How does a binder hold on to a helical surface where greasy side chains lie among charged and polar ones? That is the problem at this site on 4-oxalocrotonate tautomerase from Enterobacterales. Covering its leucines, isoleucines and alanines also risks stripping water from nearby acids, amides and lysines, which then need new partners.

The target sequence: MPGVTLTLSGSKNERLTKECVLLATQITCDILKKNSFETMVIVKYIDREDWFIDGKNLVEWGKNSFRLEVTVVDETCSKDQKAAYQKAIYTAMDQVIENLHPQSNVHVIDCKAASYGYTGITQEYRYQHKDEFY

The starting binder, a nanobody: EVQLVESGGGVVQPGGSLRLSCAASGFAVSASILYWYRQAAGIERELIAGILEDGSTTYVDSVKGRFTISRDNSENTMYLQMNSLRAEDTGLYYCAALVEDRRIGRYVFYWGQGTLVTVSS

Computed backbone of the complex, before any changes:
């Protein structure tokens, strides 16, 4: 189950939220080869005044930004998939966020299967008992 | 050269149907994530539907149940079937694609020119 936290600069914008969630889910599923049903996206907004790059806030830059963090089970995504994910996410966000700061970033976080799970069951257990799950 | 060309727009009465086409060249629709956007006058362009490589589809609530995105890999064409059309569906409809350009190792977001849909009595 990929867990995505998407942090966007500025005030909450329902249209932007829905669009970014759709894009993030689709790219996570297509490039990291994950199931949409298992993809969680949480969206946060942080005021531009509180978001600093090089000691200047985004208002001073005249820019917007995002940060995307995705947690995946370790050894399920290759270096090539992660590299493609970096490029695809940035490209998609750049299309929908005006004046995007180039330091906007994506973090793909590998988590050991025994340390990661959902429905109260670790991914390690699911891996060892594949015939018990759909 | 990557190109996306929309067609099938027109004037239709409320409750009517239209089918939009998006002919792609320069890349395979089967190997890309494809989208439909729409833009009403004076409003931001909005994403309304998407289709993944494996054929999985997603929709925004305002069109779910009324619109169907699909593609024909042999014709390299994406479609949007629009049923039960409403006045608020009036706008310019764009197809878009997120395409990997493997020569430069980058993804590029491509847009069509748009096709106009007018829903009026």
């Amino acid at each position: 189950m990929p867990g995505v936290t998407l942090t966007l600069s500025g005030s909450k914008n329902e249209r932007l939220t829905k669009e970014c969630v759709l894009l993030a889910t689709q790219i996570t599923c297509d490039i990291l080869k994950k199931n949409s049903f298992e993809t969680m996206v949480i969206v946060k907004y942080i005021d531009r005044e509180d978001w600093f790059i090089d000691g200047k806030n985004l208002v001073e830059w005249g820019k917007n930004s995002f940060r995307l963090e995705v947690t995946v089970v370790d050894e399920t995504c290759s270096k090539d998939q992660k590299a493609a994910y970096q490029k695809a996410i940035y490209t998609a966000m750049d299309q929908v966020i005006e004046n995007l700061h180039p330091q906007s970033n994506v973090h793909v976080i590998d988590c050991k299967a025994a340390s990661y799970g959902y429905t109260g069951i670790t991914q390690e257990y699911r891996y060892q008992h594949k015939d018990e799950f759909y | 050269e990557v190109q996306l060309v929309e067609s099938g727009g027109g004037v239709v009465q409320p409750g009517g149907s239209l089918r939009l086409s998006c002919a792609a060249s320069g890349f395979a629709v089967s190997a890309s994530i494809l989208y439909w956007y729409r833009q009403a006058a004076g409003i931001e362009r909005e994403l309304i539907a998407g289709i993944l490589e494996d054929g999985s589809t997603t929709y925004v609530d305002s069109v779910k149940g009324r619109f169907t995105i699909s593609r024909d890999n042999s014709e390299n064409t994406m479609y949007l079937q629009m049923n039960s059309l409403r006045a608020e569906d009036t706008g310019l409809y764009y197809c878009a694609a997120l395409v990997e350009d493997r020569r430069i190792g980058r993804y590029v977001f491509y847009w069509g020119q748009g096709t106009l849909v007018t829903v009026s009595s």

Residues are numbered sequentially along each chain, with no antibody scheme. Every structure and outcome here is computed rather than measured. Each variant is built from, and compared with, the best design so far, called the parent sequence.

## Tyrosine at 53

What does tyrosine in place of Glu53 do for the binder's CDR2 loop? The variant ranks worse than the parent sequence. An acid gives way to a bulky aromatic ring, but neither design is placed reliably on the target, so contacts cannot tell us why.

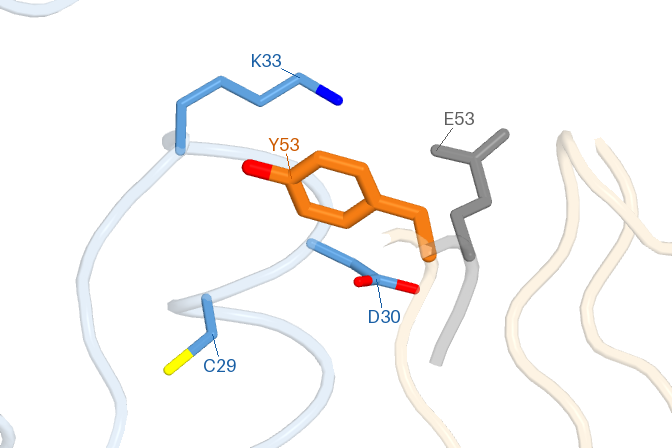
Tyrosine in place of Glu53, with the old side chain gray, the new one orange, and target residues Cys29, Asp30 and Lys33 blue. Each close-up shows one of several predicted models, with close polar atoms joined by dashes; the description keeps to bonds found in a majority of the models.

## Arginine at 107

How about arginine in place of Tyr107, in CDR3? This scores below the parent sequence. The swap trades a ring for a flexible, positively charged chain, and the binding geometry remains too uncertain to interpret.

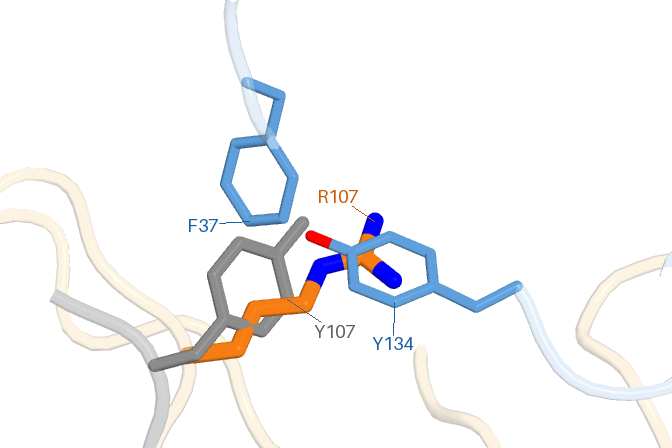
Arginine in place of Tyr107, with the old binder overlaid on the new pose and target residues Phe37 and Tyr134 drawn.

## Glutamine at 50

Suppose CDR2 has glutamine in place of Gly50: what follows? The variant comes out behind in the prediction. There may be little room for a side chain here, though without a dependable model of the complex that is only a guess.

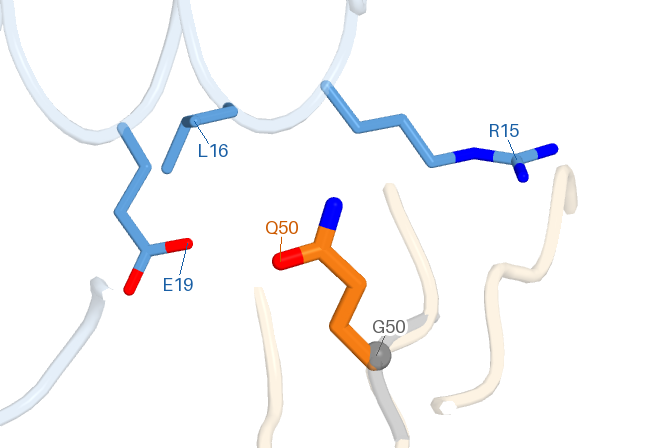
Glutamine in place of Gly50, with the old binder overlaid on the new pose beside target residues Arg15, Leu16 and Glu19.

## Aspartate at 107

What happens with aspartate in place of Tyr107? It ranks lower, and the starting design remains the parent sequence. Again there are no trustworthy contacts, but setbacks with both charges suggest that something about the tyrosine itself is useful.

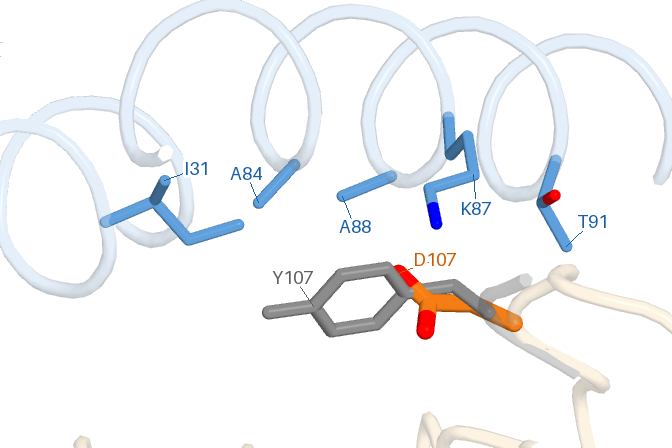
Aspartate in place of Tyr107, with target residues Ile31, Ala84, Lys87, Ala88 and Thr91.

## Positions 35, 104 and 106

What comes of phenylalanine in place of Tyr35 in CDR1, together with glutamate in place of Ile104 and asparagine in place of Arg106 in CDR3? This variant ranks better, and all three swaps are carried forward.

The binder now takes a well-defined position. Its Phe35 rests against the target's Leu23 and Gln26, its Asn106 grazes the target's Lys87, and its Glu104 finds no lasting partner. A ring without a hydroxyl may be easier to bury beside leucine, but the swaps arrive together, so none can claim the credit.

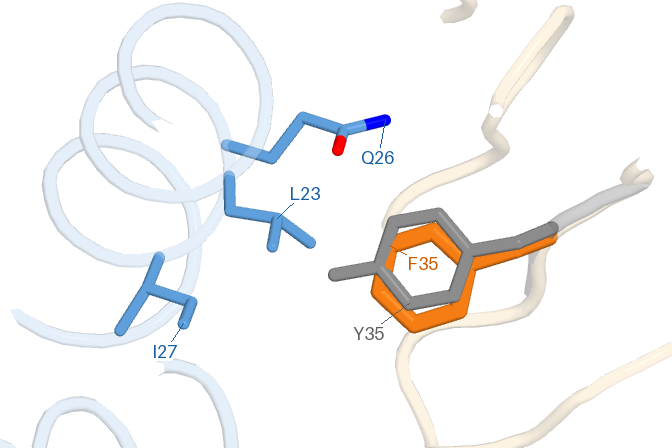
Phenylalanine in place of Tyr35, with target residues Leu23, Gln26 and Ile27.

## Asparagine at 105

Does asparagine in place of Gly105, in CDR3, make a difference? It scores above the parent sequence and is kept. Glycine already makes a backbone hydrogen bond to the target's Lys87. Asparagine preserves that bond and adds one through its side chain. An amide oxygen is a good partner for lysine's ammonium group, which plausibly explains the gain.

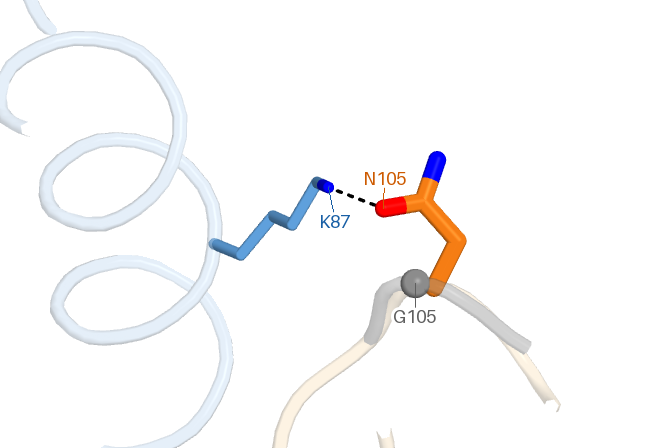
Asparagine in place of Gly105, with the target's Lys87.

## Threonine at 53

Where does threonine in place of Glu53 leave the design? It comes out ahead in the prediction and becomes the parent sequence.

The binder's glutamate lies against the target's Asp30 and makes a backbone hydrogen bond to it, bringing two negative charges close together. Threonine keeps the packing and the backbone bond, removes the charge, and hydrogen-bonds to Asp30 through its hydroxyl. Turning repulsion into attraction seems to outweigh a lost contact between the binder's Tyr107 and the target's Ile31.

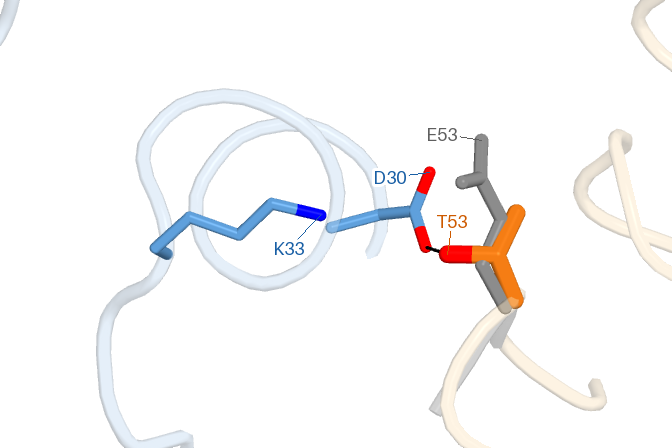
Threonine in place of Glu53, with target residues Asp30 and Lys33.

## Positions 52, 98 and 109

What should we expect from isoleucine in place of Leu52 in CDR2, plus isoleucine in place of Leu98 and proline in place of Phe109 in CDR3? The variant ranks far worse.

In the parent sequence, Leu52 covers the target's Gln26, Cys29 and Asp30, Leu98 meets its Ile27, Ala88 and Thr91, and Phe109 leans on its Gln95. The variant has no reliable placement at all. Branching near the backbone or proline's rigid ring could distort the loops, but their effects cannot be separated here.

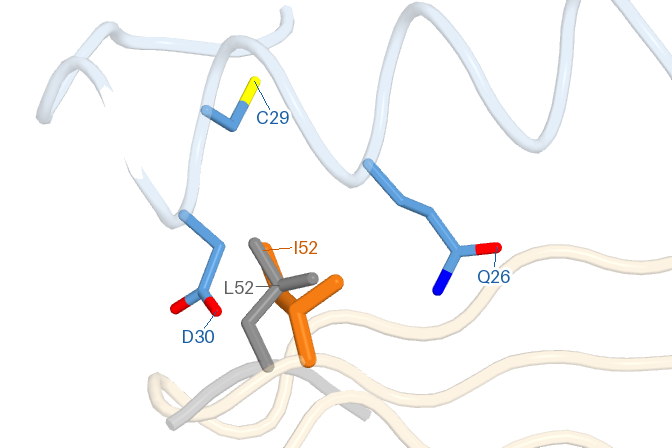
Isoleucine in place of Leu52, with target residues Gln26, Cys29 and Asp30.

## Alanine at 58

How does alanine in place of Thr58, in CDR2, fare? It ranks about level with the parent sequence, which keeps its threonine. The hydrogen bond to the target's Gln26 disappears, and alanine only brushes that residue and the target's Leu22. The binder's Phe35 also loses touch with Gln26. Perhaps water serves this amide nearly as well as threonine does.

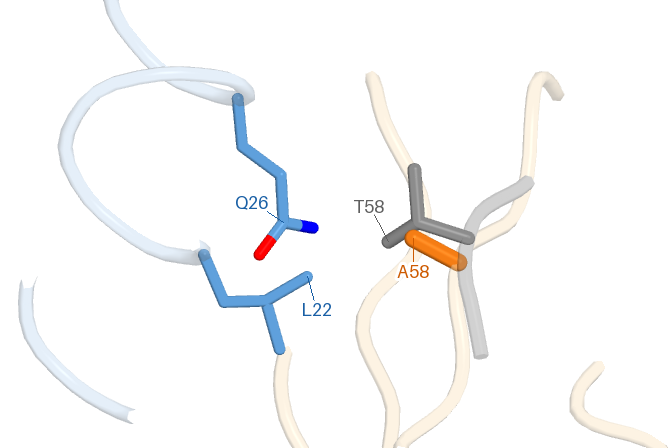
Alanine in place of Thr58, with target residues Leu22 and Gln26.

## Valine at 33

What is the effect of valine in place of Ile33, in CDR1? The variant scores far below the parent sequence.

Isoleucine reaches both Ile27 and Asp30 on the target, while valine, one carbon smaller, reaches only Asp30. The binder's Leu52 also slips away from Asp30, although its Tyr107 regains the target's Ile31. The likeliest cost is a gap beside Ile27, since hydrophobic packing depends on a close fit.

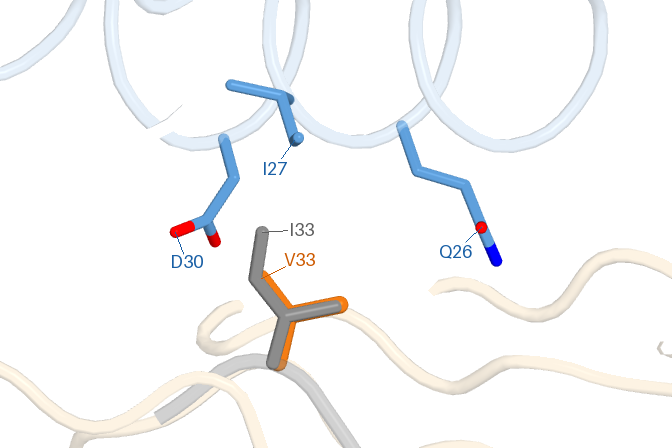
Valine in place of Ile33, with target residues Gln26, Ile27 and Asp30.

## Positions 50, 53 and 106

What if the binder carries alanine in place of Gly50, serine in place of Thr53 and aspartate in place of Asn106? The combination ranks lower and is set aside.

Alanine presses on the target's Gln26, which glycine only skims. Serine retains the hydrogen bonding to the target's Asp30 but, lacking threonine's methyl, loses the packing. Aspartate, like asparagine, makes only glancing contact with the target's Lys87 and Thr91. Elsewhere, the binder's Tyr107 gains the target's Ile31, and its Tyr37 stops resting on the target's Glu19. Lost packing may contribute, but no single swap can be blamed.

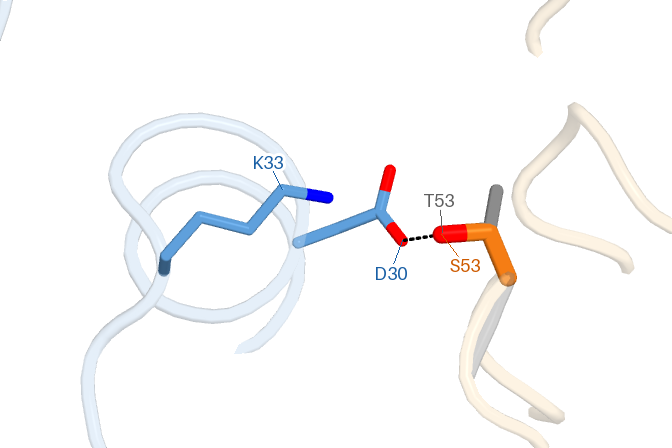
Serine in place of Thr53, with target residues Asp30 and Lys33.

## Isoleucine at 104

And isoleucine in place of Glu104, the residue this CDR3 position starts with? The variant ranks higher and takes over as the parent sequence. Neither side chain holds a consistent contact with the target, so the contacts leave this unexplained. It does suggest that the earlier trio advanced despite its glutamate.

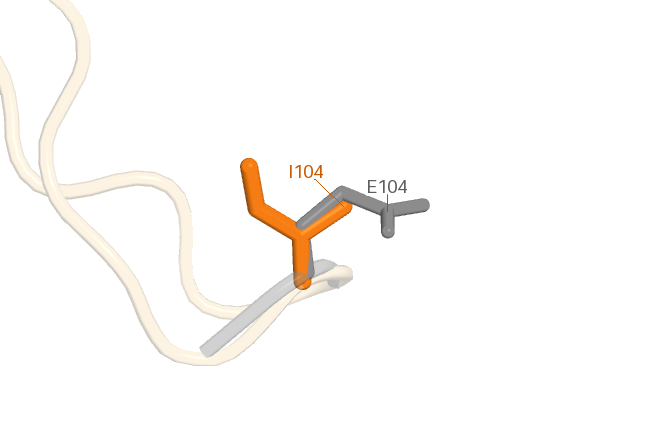
Isoleucine in place of Glu104, with no target residue near enough to draw.

## Phenylalanine at 98

How does the site respond to phenylalanine in place of Leu98? This variant comes out far behind in the prediction.

The ring meets the same target residues as leucine: Ile27, Ala88 and Thr91. Around it, however, the binder's Tyr107 loses its backbone hydrogen bond to the target's Thr91, and its Trp111 loses a hydrogen bond to the target's Gln95. A new bond from binder Asn106 to Thr91 and new packing of binder Phe109 on target Ala92 do not make up the difference. The larger ring probably nudges its neighbours out of position.

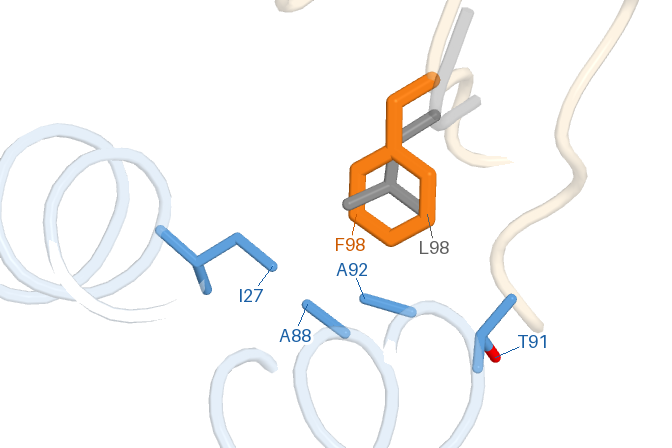
Phenylalanine in place of Leu98, with target residues Ile27, Ala88, Thr91 and Ala92.

## Isoleucine at 52

What does isoleucine in place of Leu52 do on its own? It scores about the same as the parent sequence, and leucine stays. Both side chains lie against the target's Gln26 and Asp30. Isoleucine also reaches its Cys29, and the binder's Thr58 picks up the target's Leu22. Either shape appears to fit, which points to positions 98 and 109 for the earlier drop involving this swap.

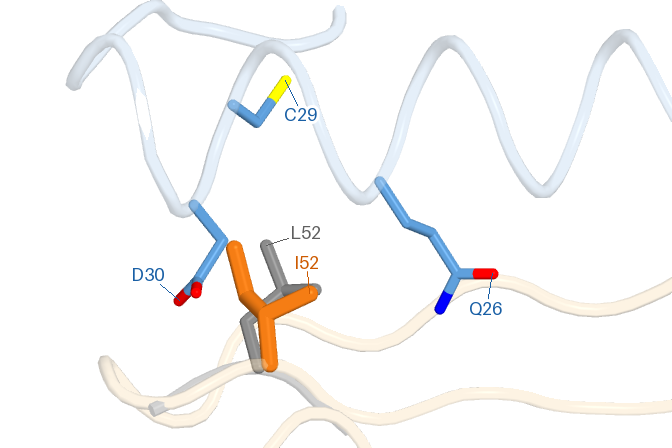
Isoleucine in place of Leu52, beside the target's Gln26, Cys29 and Asp30.

## Positions 35, 98 and 109

Where do asparagine in place of Phe35, arginine in place of Leu98 and serine in place of Phe109 take the design? It ranks far lower.

In the parent sequence these side chains cover, respectively, the target's Leu23 and Gln26, its Ile27, Ala88 and Thr91, and its Gln95. With all three polar, the model finds no convincing arrangement. Losing hydrophobic surface or burying arginine's charge could each be responsible.

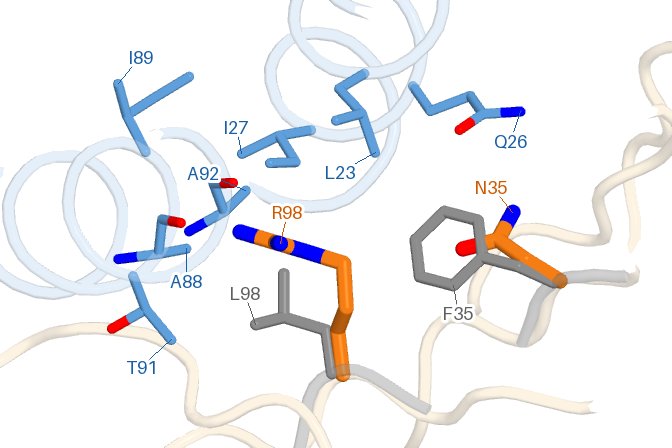
Arginine in place of Leu98 and asparagine in place of Phe35, overlaid on the earlier design's pose, with target residues Leu23, Gln26, Ile27, Ala88, Ile89, Thr91 and Ala92.

## Glutamate at 107

What about glutamate in place of Tyr107? The variant scores far below the parent sequence. Tyrosine stretches across the target's Ala84, Lys87, Ala88 and Thr91, with a backbone hydrogen bond to Thr91, whereas the glutamate variant cannot be positioned with confidence. An acid might pair with lysine, but this patch seems to need a broad ring, consistent with the arginine and aspartate results.

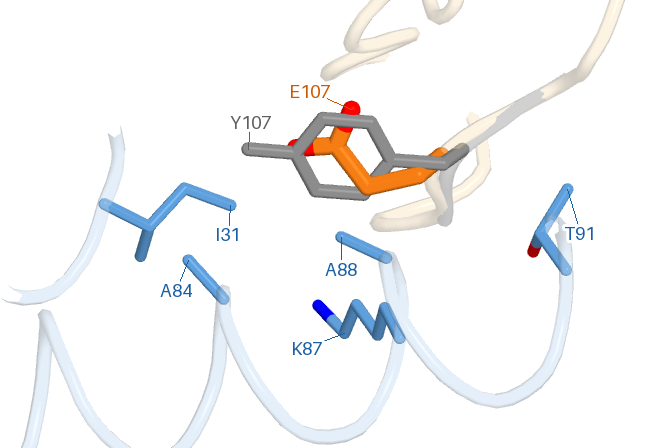
Glutamate in place of Tyr107, with target residues Ile31, Ala84, Lys87, Ala88 and Thr91.

## What this target wants

The best design overall is: EVQLVESGGGVVQPGGSLRLSCAASGFAVSASILFWYRQAAGIERELIAGILTDGSTTYVDSVKGRFTISRDNSENTMYLQMNSLRAEDTGLYYCAALVEDRRINNYVFYWGQGTLVTVSS

It carries Phe35, Thr53, Asn105 and Asn106 as its changes from the start, ranks far better than that design, and has a confidently predicted interface.

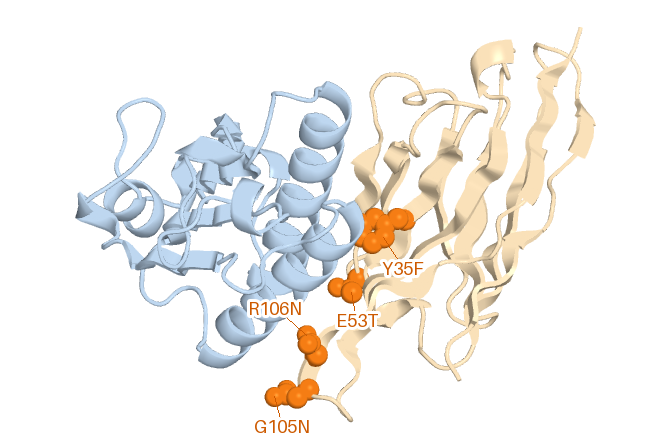
The final complex, with the target pale blue, the binder pale orange, and side chains that differ from the start as orange spheres.

The predictions favor a closely fitted hydrophobic centre. The binder's Ile33 and Leu98 meet the target's Ile27, its Phe35 covers the target's Leu23, and its Tyr107 lies along the target helix from Ala84 to Thr91. Binder position 52 accepts leucine or isoleucine.

Around that centre, they favor neutral hydrogen-bonding partners: threonine at 53 for the target's Asp30 and asparagine at 105 for its Lys87. The hydroxyl of binder Thr58 appears dispensable. The binder's Phe109 and framework Trp111 engage the target's Gln95, while framework Tyr37, Glu44 and Leu47 meet the target between Arg15 and Leu23, though none of these is varied alone.

The predictions disfavor an acid facing the target's Asp30, a charge at binder position 107, a shorter side chain at 33 and a bulky ring at 98. In the centre of this site, they reward size and shape as well as hydrophobicity.